# Fitting a nanobody to a YbaK-like protein, swap by swap

The most distinctive residue in this binding site has no side chain. It is a loop glycine, whose bare backbone lies open to hydrogen bonds and close packing. It belongs to our target, a YbaK/aminoacyl-tRNA synthetase-associated domain-containing protein from Bacillota, and the binder is a nanobody. Every structure and binding outcome here is a computer prediction, not a measurement.

Target sequence: MNKTEIYQYLTENNIWYEITKHEAVYNMEELKAVELPYPEWDAKNLFVRDDKKRNYYLITVKGEKRVDLKEFRKQNGLRNLSFASEADLMEYMRLTPGAVSPLGLLNDPEHQVQFYLDAELAGNKIGVHPNDNTATVWMETDDLIKLIQNNGNEVHVVNI

Starting nanobody: QVQLVESGGGLVQAGGSLRLSCTASGRTSDINVVAWFRQAPGKERDRVSAIIAFVGAEWYHDSVKGRFTISRDNAKNTVYLQMNSLKPEDTAVYYCAAKAPRPRPPSPRQYYWGQGTQVTVSS

Modelled complex:
């Protein structure tokens, strides 16, 4: 799913969303220069894999948070983690490095990527790329969780 | 559509405990999140804890983690906040809030609010 297909999918599922268009951004610092309607709910996404390259995880937190992968894997009973490669990102989510998003899990029809969402975001809004780093989509976090569950991906809403 | 009634507030000495209750009535089957907020005088209303019912997850603000426990009794449509090891800084009006779909999608969900219950922690 590209940006346009994401918007159509959200509309077809009767999901509220709001779009902020911007120039391509590659990190949270560049995104801070953009006037955002809900800046505290803009999200950061980390695509990681275990040391056997068998299990892949997308970790989503508020943009200002730092994620300690060593503590994360201990708290969740996982193997040692490292960032997945750009090749992995293309293979599993059909995304380029600047466009990492939970909406990219809709491109994972075999449900191989596990979604870990910081519980702080639940019950709130979330800002994520629509698989394209030229826009930010604002939606209800809980709608995003349901979409990903309905796609068949394993979802964990935990404290991160 | 949803009505919320809090109870269990009061005056307690530091180190003490209170249990807050929030009972929901009306269209309770649509509720997907129940949260506790608190507001001290002159401060913004902040979320303290939440239950995300459809995924069975709980969230706690760092200032209360390890001291407060949120729980749910579905048979009674009631959510509890067990507050232990209370500190003077916990003094606030505590509000129960529930998030449910609006009547006319697509649009953002909104919180329905209780009237609040005062918690006062003396030193």
């Amino acid at each position: 799913m590209n940006k346009t297909e994401i918007y159509q999918y959200l509309t077809e599922n009767n999901i509220w969303y709001e779009i902020t268009k911007h120039e391509a951004v590659y990190n949270m610092e560049e995104l801070k220069a953009v006037e955002l309607p809900y800046p505290e709910w803009d999200a950061k996404n980390l695509f990681v894999r275990d040391d056997k390259k068998r299990n892949y995880y997308l970790i989503t937190v508020k943009g200002e948070k730092r994620v300690d992968l060593k503590e994360f894997r201990k708290q969740n009973g996982l193997r040692n983690l490292s960032f997945a490669s750009e090749a992995d990102l293309m293979e599993y989510m059909r995304l380029t490095p600047g466009a990492v998003s939970p909406l990219g899990l809709l491109n994972d029809p075999e449900h191989q990527v596990q979604f870990y969402l910081d519980a702080e975001l639940a019950g709130n809004k979330i800002g994520v790329h629509p698989n394209d780093n030229t826009a930010t989509v604002w939606m209800e976090t809980d709608d995003l969780i349901k979409l990903i569950q309905n796609n068949g991906n394993e979802v964990h809403v935990v404290n991160i | 559509q949803v009505q919320l009634v809090e109870s269990g507030g009061g005056l307690v000495q530091a180190g003490g405990s209170l249990r807050l209750s929030c009972t929901a009535s009306g269209r309770t089957s649509d509720i997907n999140v129940v949260a506790w907020f608190r507001q001290a005088p002159g401060k913004e209303r902040d979320r303290v804890s939440a239950i995300i019912a459809f995924v069975g997850a709980e969230w706690y603000h760092d200032s209360v983690k390890g001291r407060f426990t949120i729980s749910r009794d579905n048979a009674k449509n009631t959510v509890y906040l067990q507050m232990n090891s209370l500190k003077p800084e916990d003094t606030a009006v505590y509000y129960c809030a529930a998030k449910a779909p609006r009547p006319r999608p697509p649009s953002p969900r909104q919180y329905y609010w209780g009237q609040g219950t005062q918690v006062t922690v003396s030193s």

Numbering runs sequentially along each chain, with no antibody scheme. The glycine is target G123, met by the nanobody's V33 in CDR1 and K99 and Y111 in CDR3. CDR2 covers target A122, I145 and V157, while CDR3 also reaches target W16 and the acidic E140 and D143.

Each step swaps residues in the parent, the best nanobody so far.

## Step 1: V33K

The binder's V33 rests against target G123. With lysine there, predicted binding is greatly reduced, and the nanobody cannot be placed reliably. A long, charged side chain probably does not fit so close to the target's backbone.

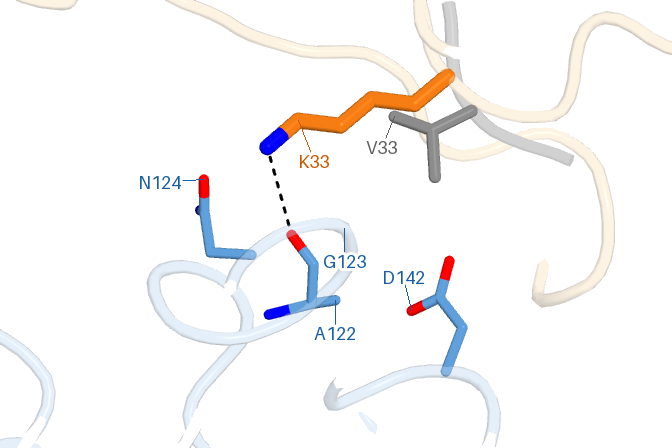
V33K beside target A122, G123, N124 and D142, with the old side chain gray, the new one orange and target residues blue. Each close-up shows one of several predicted models, with close polar atoms joined by dashes; some don't hold up in repeat predictions, and the text doesn't count them.

## Step 2: S107Q

In CDR3, S107 only grazes target W16. The glutamine version ranks better and becomes the parent. Q107 makes equally light contact, but binder R102 gains a hydrogen bond to the backbone of target N13, so the benefit may come indirectly from how the loop sits.

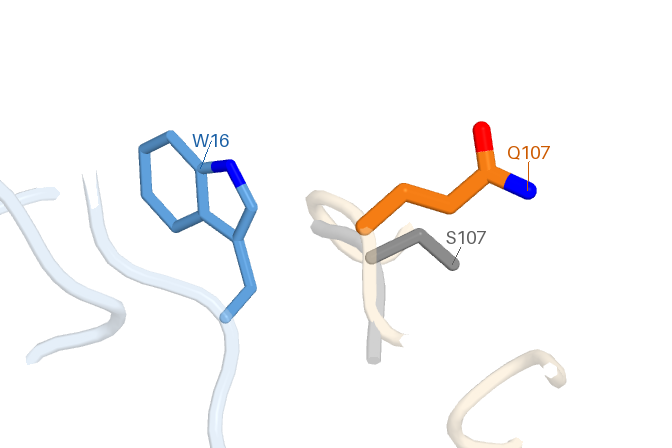
S107Q beside target W16.

## Step 3: A57P and Y111K

A57 in CDR2 lies against target V157, and the binder's Y111 hydrogen-bonds to the backbone of target G123. Predicted affinity is lower with these swaps. K111 finds no lasting partner, P57 just brushes target Q149, and neighboring CDR2 contacts rearrange. Either the lost bond or proline's rigid backbone could be responsible.

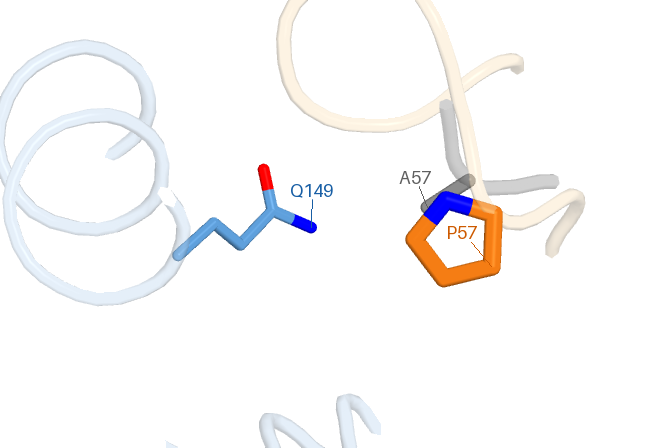
A57P near target Q149, with the old binder overlaid on the new pose.

## Step 4: F54L and Y111L

The ring of F54 in CDR2 covers D142, I145 and K146 on a target helix, while binder Y111 bonds to the glycine loop. Two leucines rank far worse. L54 keeps target K146 and adds a backbone hydrogen bond to target Q149, but L111 holds nothing steadily. Leucine has neither a broad ring nor a hydroxyl, so both swaps may contribute.

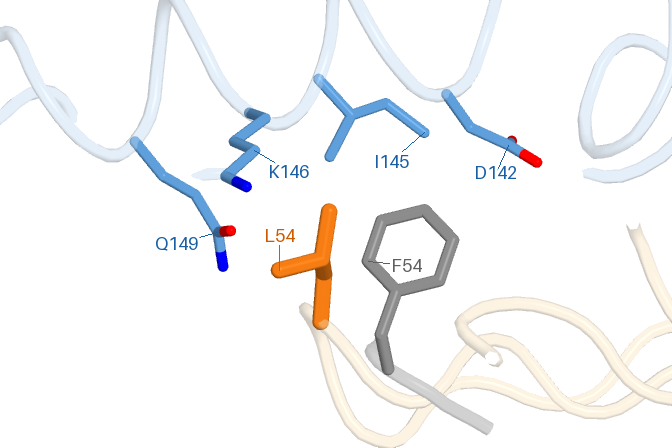
F54L beside target D142, I145, K146 and Q149.

## Step 5: P101S and R102Y

In CDR3, P101 has no consistent contact, whereas R102 bonds to the backbone of target N13 and forms a salt bridge with target D143. Predicted binding is improved, and both swaps join the parent.

Y102 gives up the arginine's contacts, and S101 merely skims target K146. However, binder N32 now hydrogen-bonds to that lysine, and binder R109 no longer holds its positive charge close to it. A friendlier setting for the lysine may outweigh the losses.

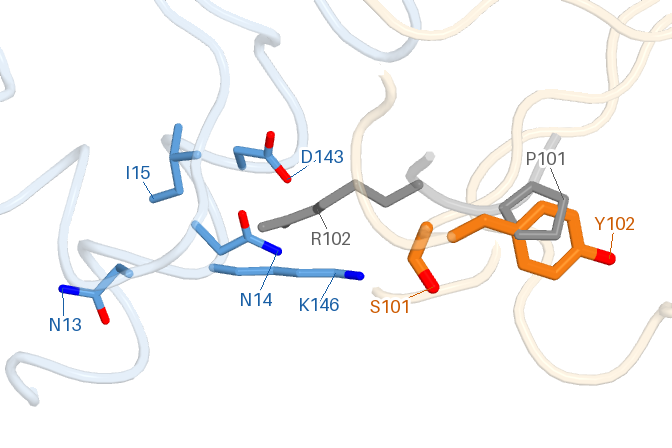
R102Y and P101S with target N13, N14, I15, D143 and K146.

## Step 6: N32S, A100L, R104P and Q107G

The binder's N32 touches target D142 and bonds to target K146. In CDR3, A100 has no regular partner, R104 leans on target N14, and Q107 grazes target W16. The calculation disfavors this set. Contacts at positions 32 and 104 fade, and binder E58 loses its backbone bond to target N159. The cost cannot be assigned to one swap.

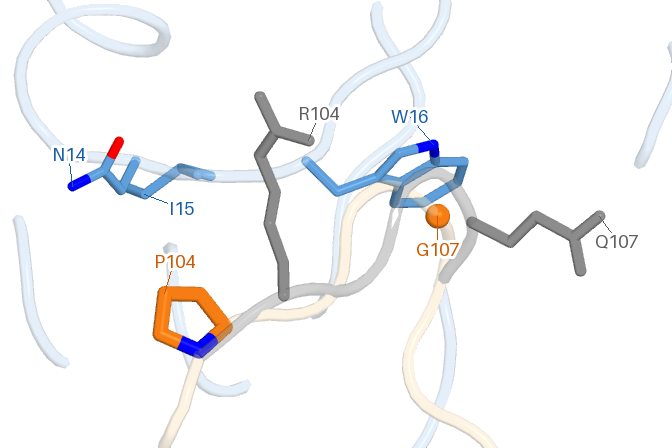
R104P and Q107G near target N14, I15 and W16.

## Step 7: A57V

This swap enlarges the binder alanine that sits against target V157. The design ranks far worse. Valine keeps that contact, while binder K99 stops packing against target G123. The extra bulk might nudge this parent out of position, but the contacts do not fully explain so large a drop.

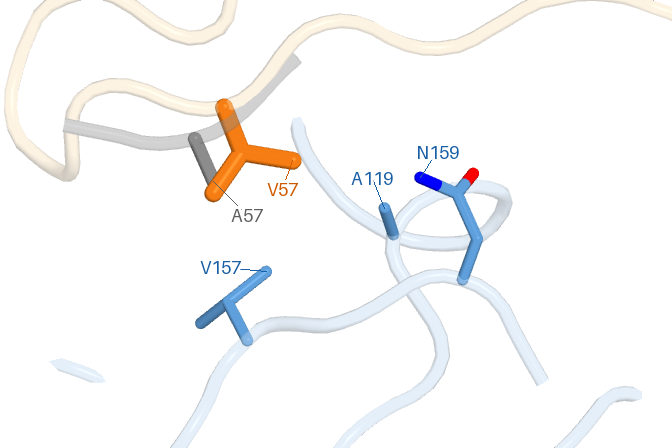
A57V beside target A119, V157 and N159.

## Step 8: V33I and A57V

Binder V33 and A57, which meet target G123 and V157 respectively, both grow. Predicted affinity is much lower. I33 additionally reaches target A122, but V57 makes only glancing contacts, and binder K99 again loses its packing. Since A57V alone also fares badly, the isoleucine need not be at fault.

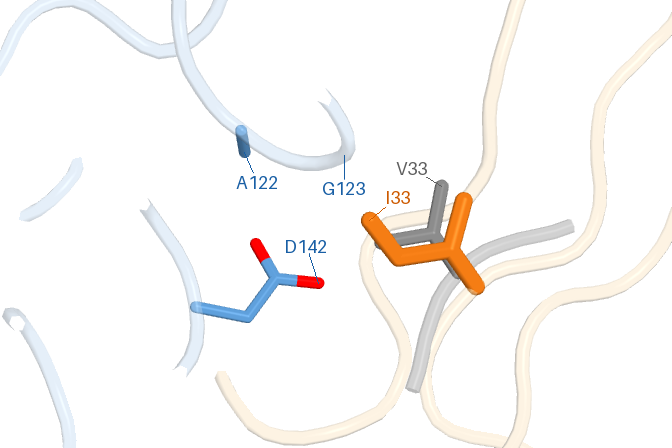
V33I beside target A122, G123 and D142.

## Step 9: E58G

E58 in CDR2 uses its backbone to hydrogen-bond with target N159. Glycine is strongly disfavored by the calculation. The bond survives, so the contacts offer no explanation. Glycine's flexibility may make this stretch harder to hold in shape.

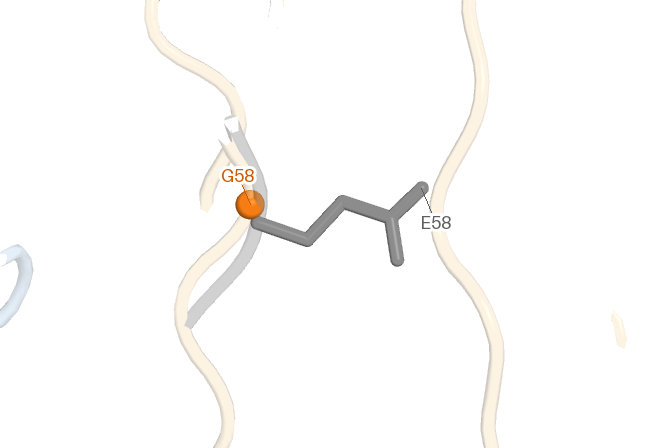
E58G, with no target residue near enough to draw.

## Step 10: V33G, V55A, R104M and Y111V

The binder's V33 and Y111 engage target G123, its V55 meets target V157, and its R104 meets target N14. Predicted binding is sharply reduced. None of the new residues keeps a stable contact, and binder F54 slides toward target V155 and V157. Too much of the interface is probably stripped away at once.

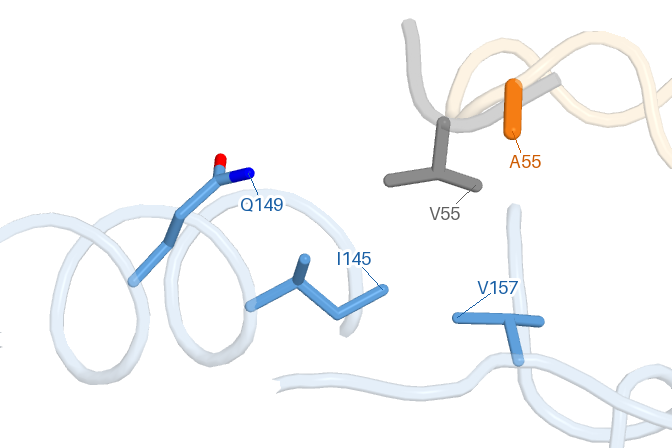
V55A near target I145, Q149 and V157.

## Step 11: P106G

In this parent, P106 of CDR3 touches target W16 only lightly. With glycine, the design ranks far worse. The light touch remains, but binder N32 loses its bond to target K146, and binder R109 moves back near that like charge. Proline's stiffness likely helps organize the loop.

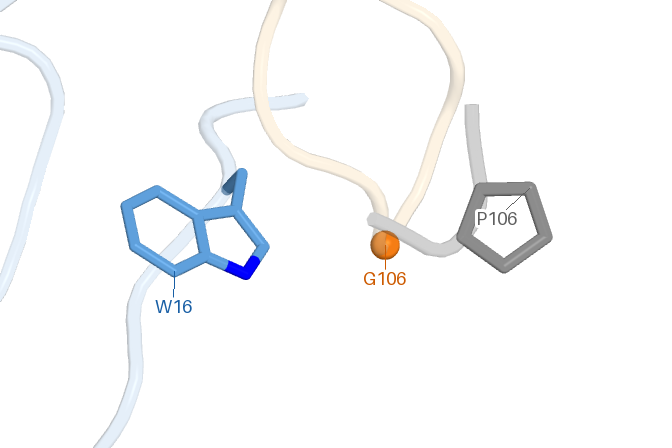
P106G beside target W16.

## Step 12: N32Q, E58R, R109K and Y111E

Binder N32, E58 and Y111 hydrogen-bond to target K146, N159 and G123 respectively, and binder R109 engages target E140 and D143. Predicted affinity is far lower, and no dependable pose emerges. A glutamate placed near an acidic patch is one suspect among the four swaps.

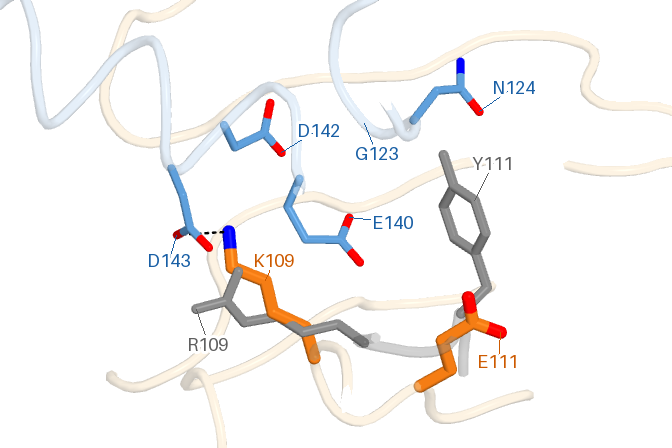
R109K and Y111E with target G123, N124, E140, D142 and D143.

## Step 13: N32S and K99I

Binder N32 contacts target D142 and K146. Binder K99 packs against target G123, bonds to its backbone and forms a salt bridge with target E140. The calculation strongly disfavors the pair. I99 retains only the packing, and S32 scarcely reaches target D142. Losing lysine's charged tip is a plausible cause, though it is not tested alone.

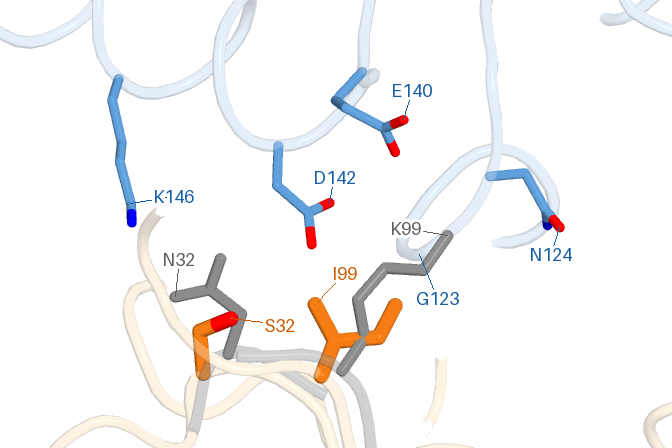
K99I and N32S with target G123, N124, E140, D142 and K146.

## Step 14: R104K and R109G

In CDR3, R104 rests on target N14, while R109 lies along target E140 and pairs with target D143. Predicted binding is greatly reduced. G109 preserves a backbone bond to target E140 but loses the packing and salt bridge, and K104 makes only faint contact. The acidic patch appears to suit arginine, although both swaps may matter.

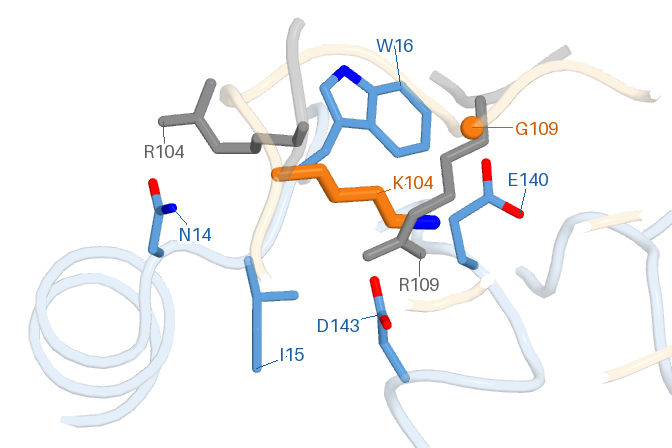
R109G and R104K with target N14, I15, W16, E140 and D143.

## Step 15: V33I, G56N, E58T and Q107V

Binder V33 meets target G123, binder E58 bonds to target N159, and binder Q107 brushes target W16. G56 in CDR2 has no steady partner. Predicted binding is essentially unchanged, so the parent stays. I33 adds target A122, and the other contacts carry on as before. Unless opposing effects cancel, position 33 accepts a slightly larger nonpolar group and position 58 needs no charge.

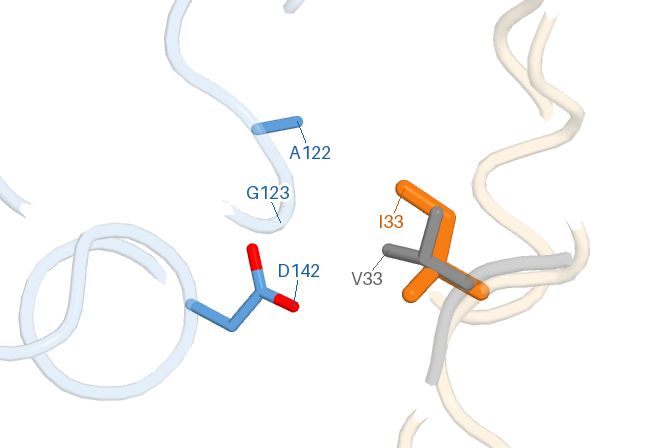
V33I with target A122, G123 and D142.

## Step 16: N32S, V34M, V55Q and A57V

In CDR1, N32 contacts target D142 and K146, while V34 has no lasting contact. In CDR2, V55 and A57 both lean on target V157. The design ranks better, and all four swaps are carried forward.

Q55 hydrogen-bonds to the backbone of target V155 and V157, a natural match between an amide and an exposed strand. S32 bonds to target D142, V57 keeps its packing, and M34 stays off the interface. Binder F54 shifts toward target Q149 and V155. A57V was strongly disfavored alone, so its new companions probably accommodate it or outweigh its cost.

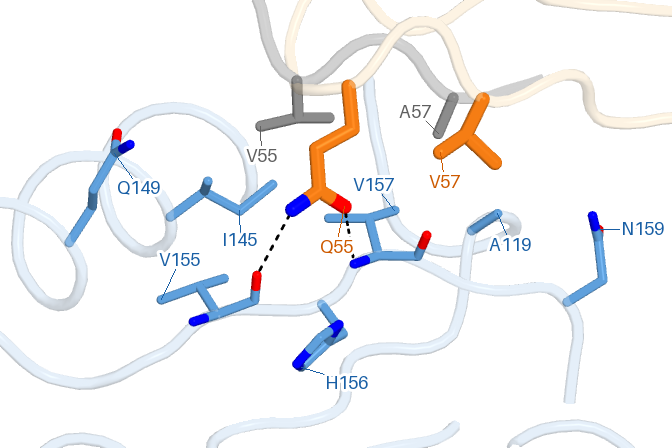
V55Q and A57V with target A119, I145, Q149, V155, H156, V157 and N159.

## Step 17: Q55V and W59L

Binder Q55 holds the target strand's backbone, and binder W59 covers target A119 and E120. Predicted affinity is much lower after the swaps. The pose shifts, with V55 against target I145 and L59 against target A119 and V157, and binder S32 lets go of target D142. The amide and the large ring may both help seat the nanobody.

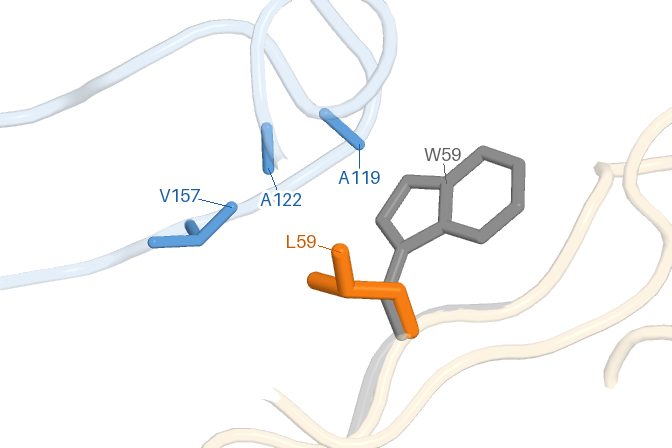
W59L near target A119, A122 and V157, with the old binder overlaid on the new pose.

## Step 18: P108W and Y111V

In CDR3, P108 sits against target W16, and Y111 bonds to target G123. This pair ranks far worse. Neither replacement keeps a steady contact, and binder R109 loses its hold on target E140. Proline fits neatly against aromatic rings, and a bulky substitute may distort the loop, adding to the loss of tyrosine's bond.

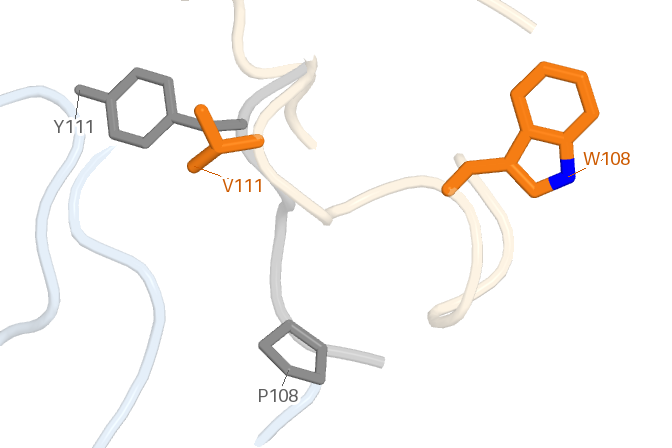
P108W and Y111V, with the old binder overlaid on the new pose and no target residue near enough to draw.

## What this target wants

The best design comes from step 16 and carries N32S, V34M, V55Q, A57V, P101S, R102Y and S107Q. It ranks far better than the start, and its interface is predicted with confidence.

Final nanobody: QVQLVESGGGLVQAGGSLRLSCTASGRTSDISVMAWFRQAPGKERDRVSAIIAFQGVEWYHDSVKGRFTISRDNAKNTVYLQMNSLKPEDTAVYYCAAKASYPRPPQPRQYYWGQGTQVTVSS

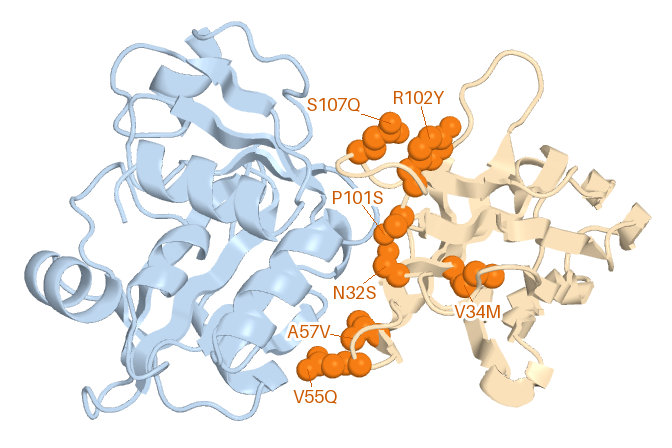
The final complex, with the target pale blue, the binder pale orange and side chains that differ from the start as orange spheres.

Around target G123, the predictions favor a modest nonpolar residue at binder position 33, with K99 and Y111 supplying hydrogen bonds to the target backbone. Framework R47 does likewise at target E120 and A122. Every design lacking the tyrosine ranks worse, though each also carries other swaps. At the acidic patch, the favored arrangement pairs binder K99 and R109 with target E140 and D143, and puts a small polar residue at position 32 beside target D142.

In CDR2, the predictions favor aromatic rings at 54 and 59 and, as part of a combination, glutamine at 55 against the target strand. Valine at 57 is favored only in that same company. In CDR3, they favor keeping P106 and P108 near target N14 and W16.

The calculations argue against lysine at binder position 33, glycine at 58 or 106, and trimming the aromatic and charged anchors. They also suggest judging swaps in context, since a residue with little direct contact can matter greatly, and one disfavored alone can belong to a better design.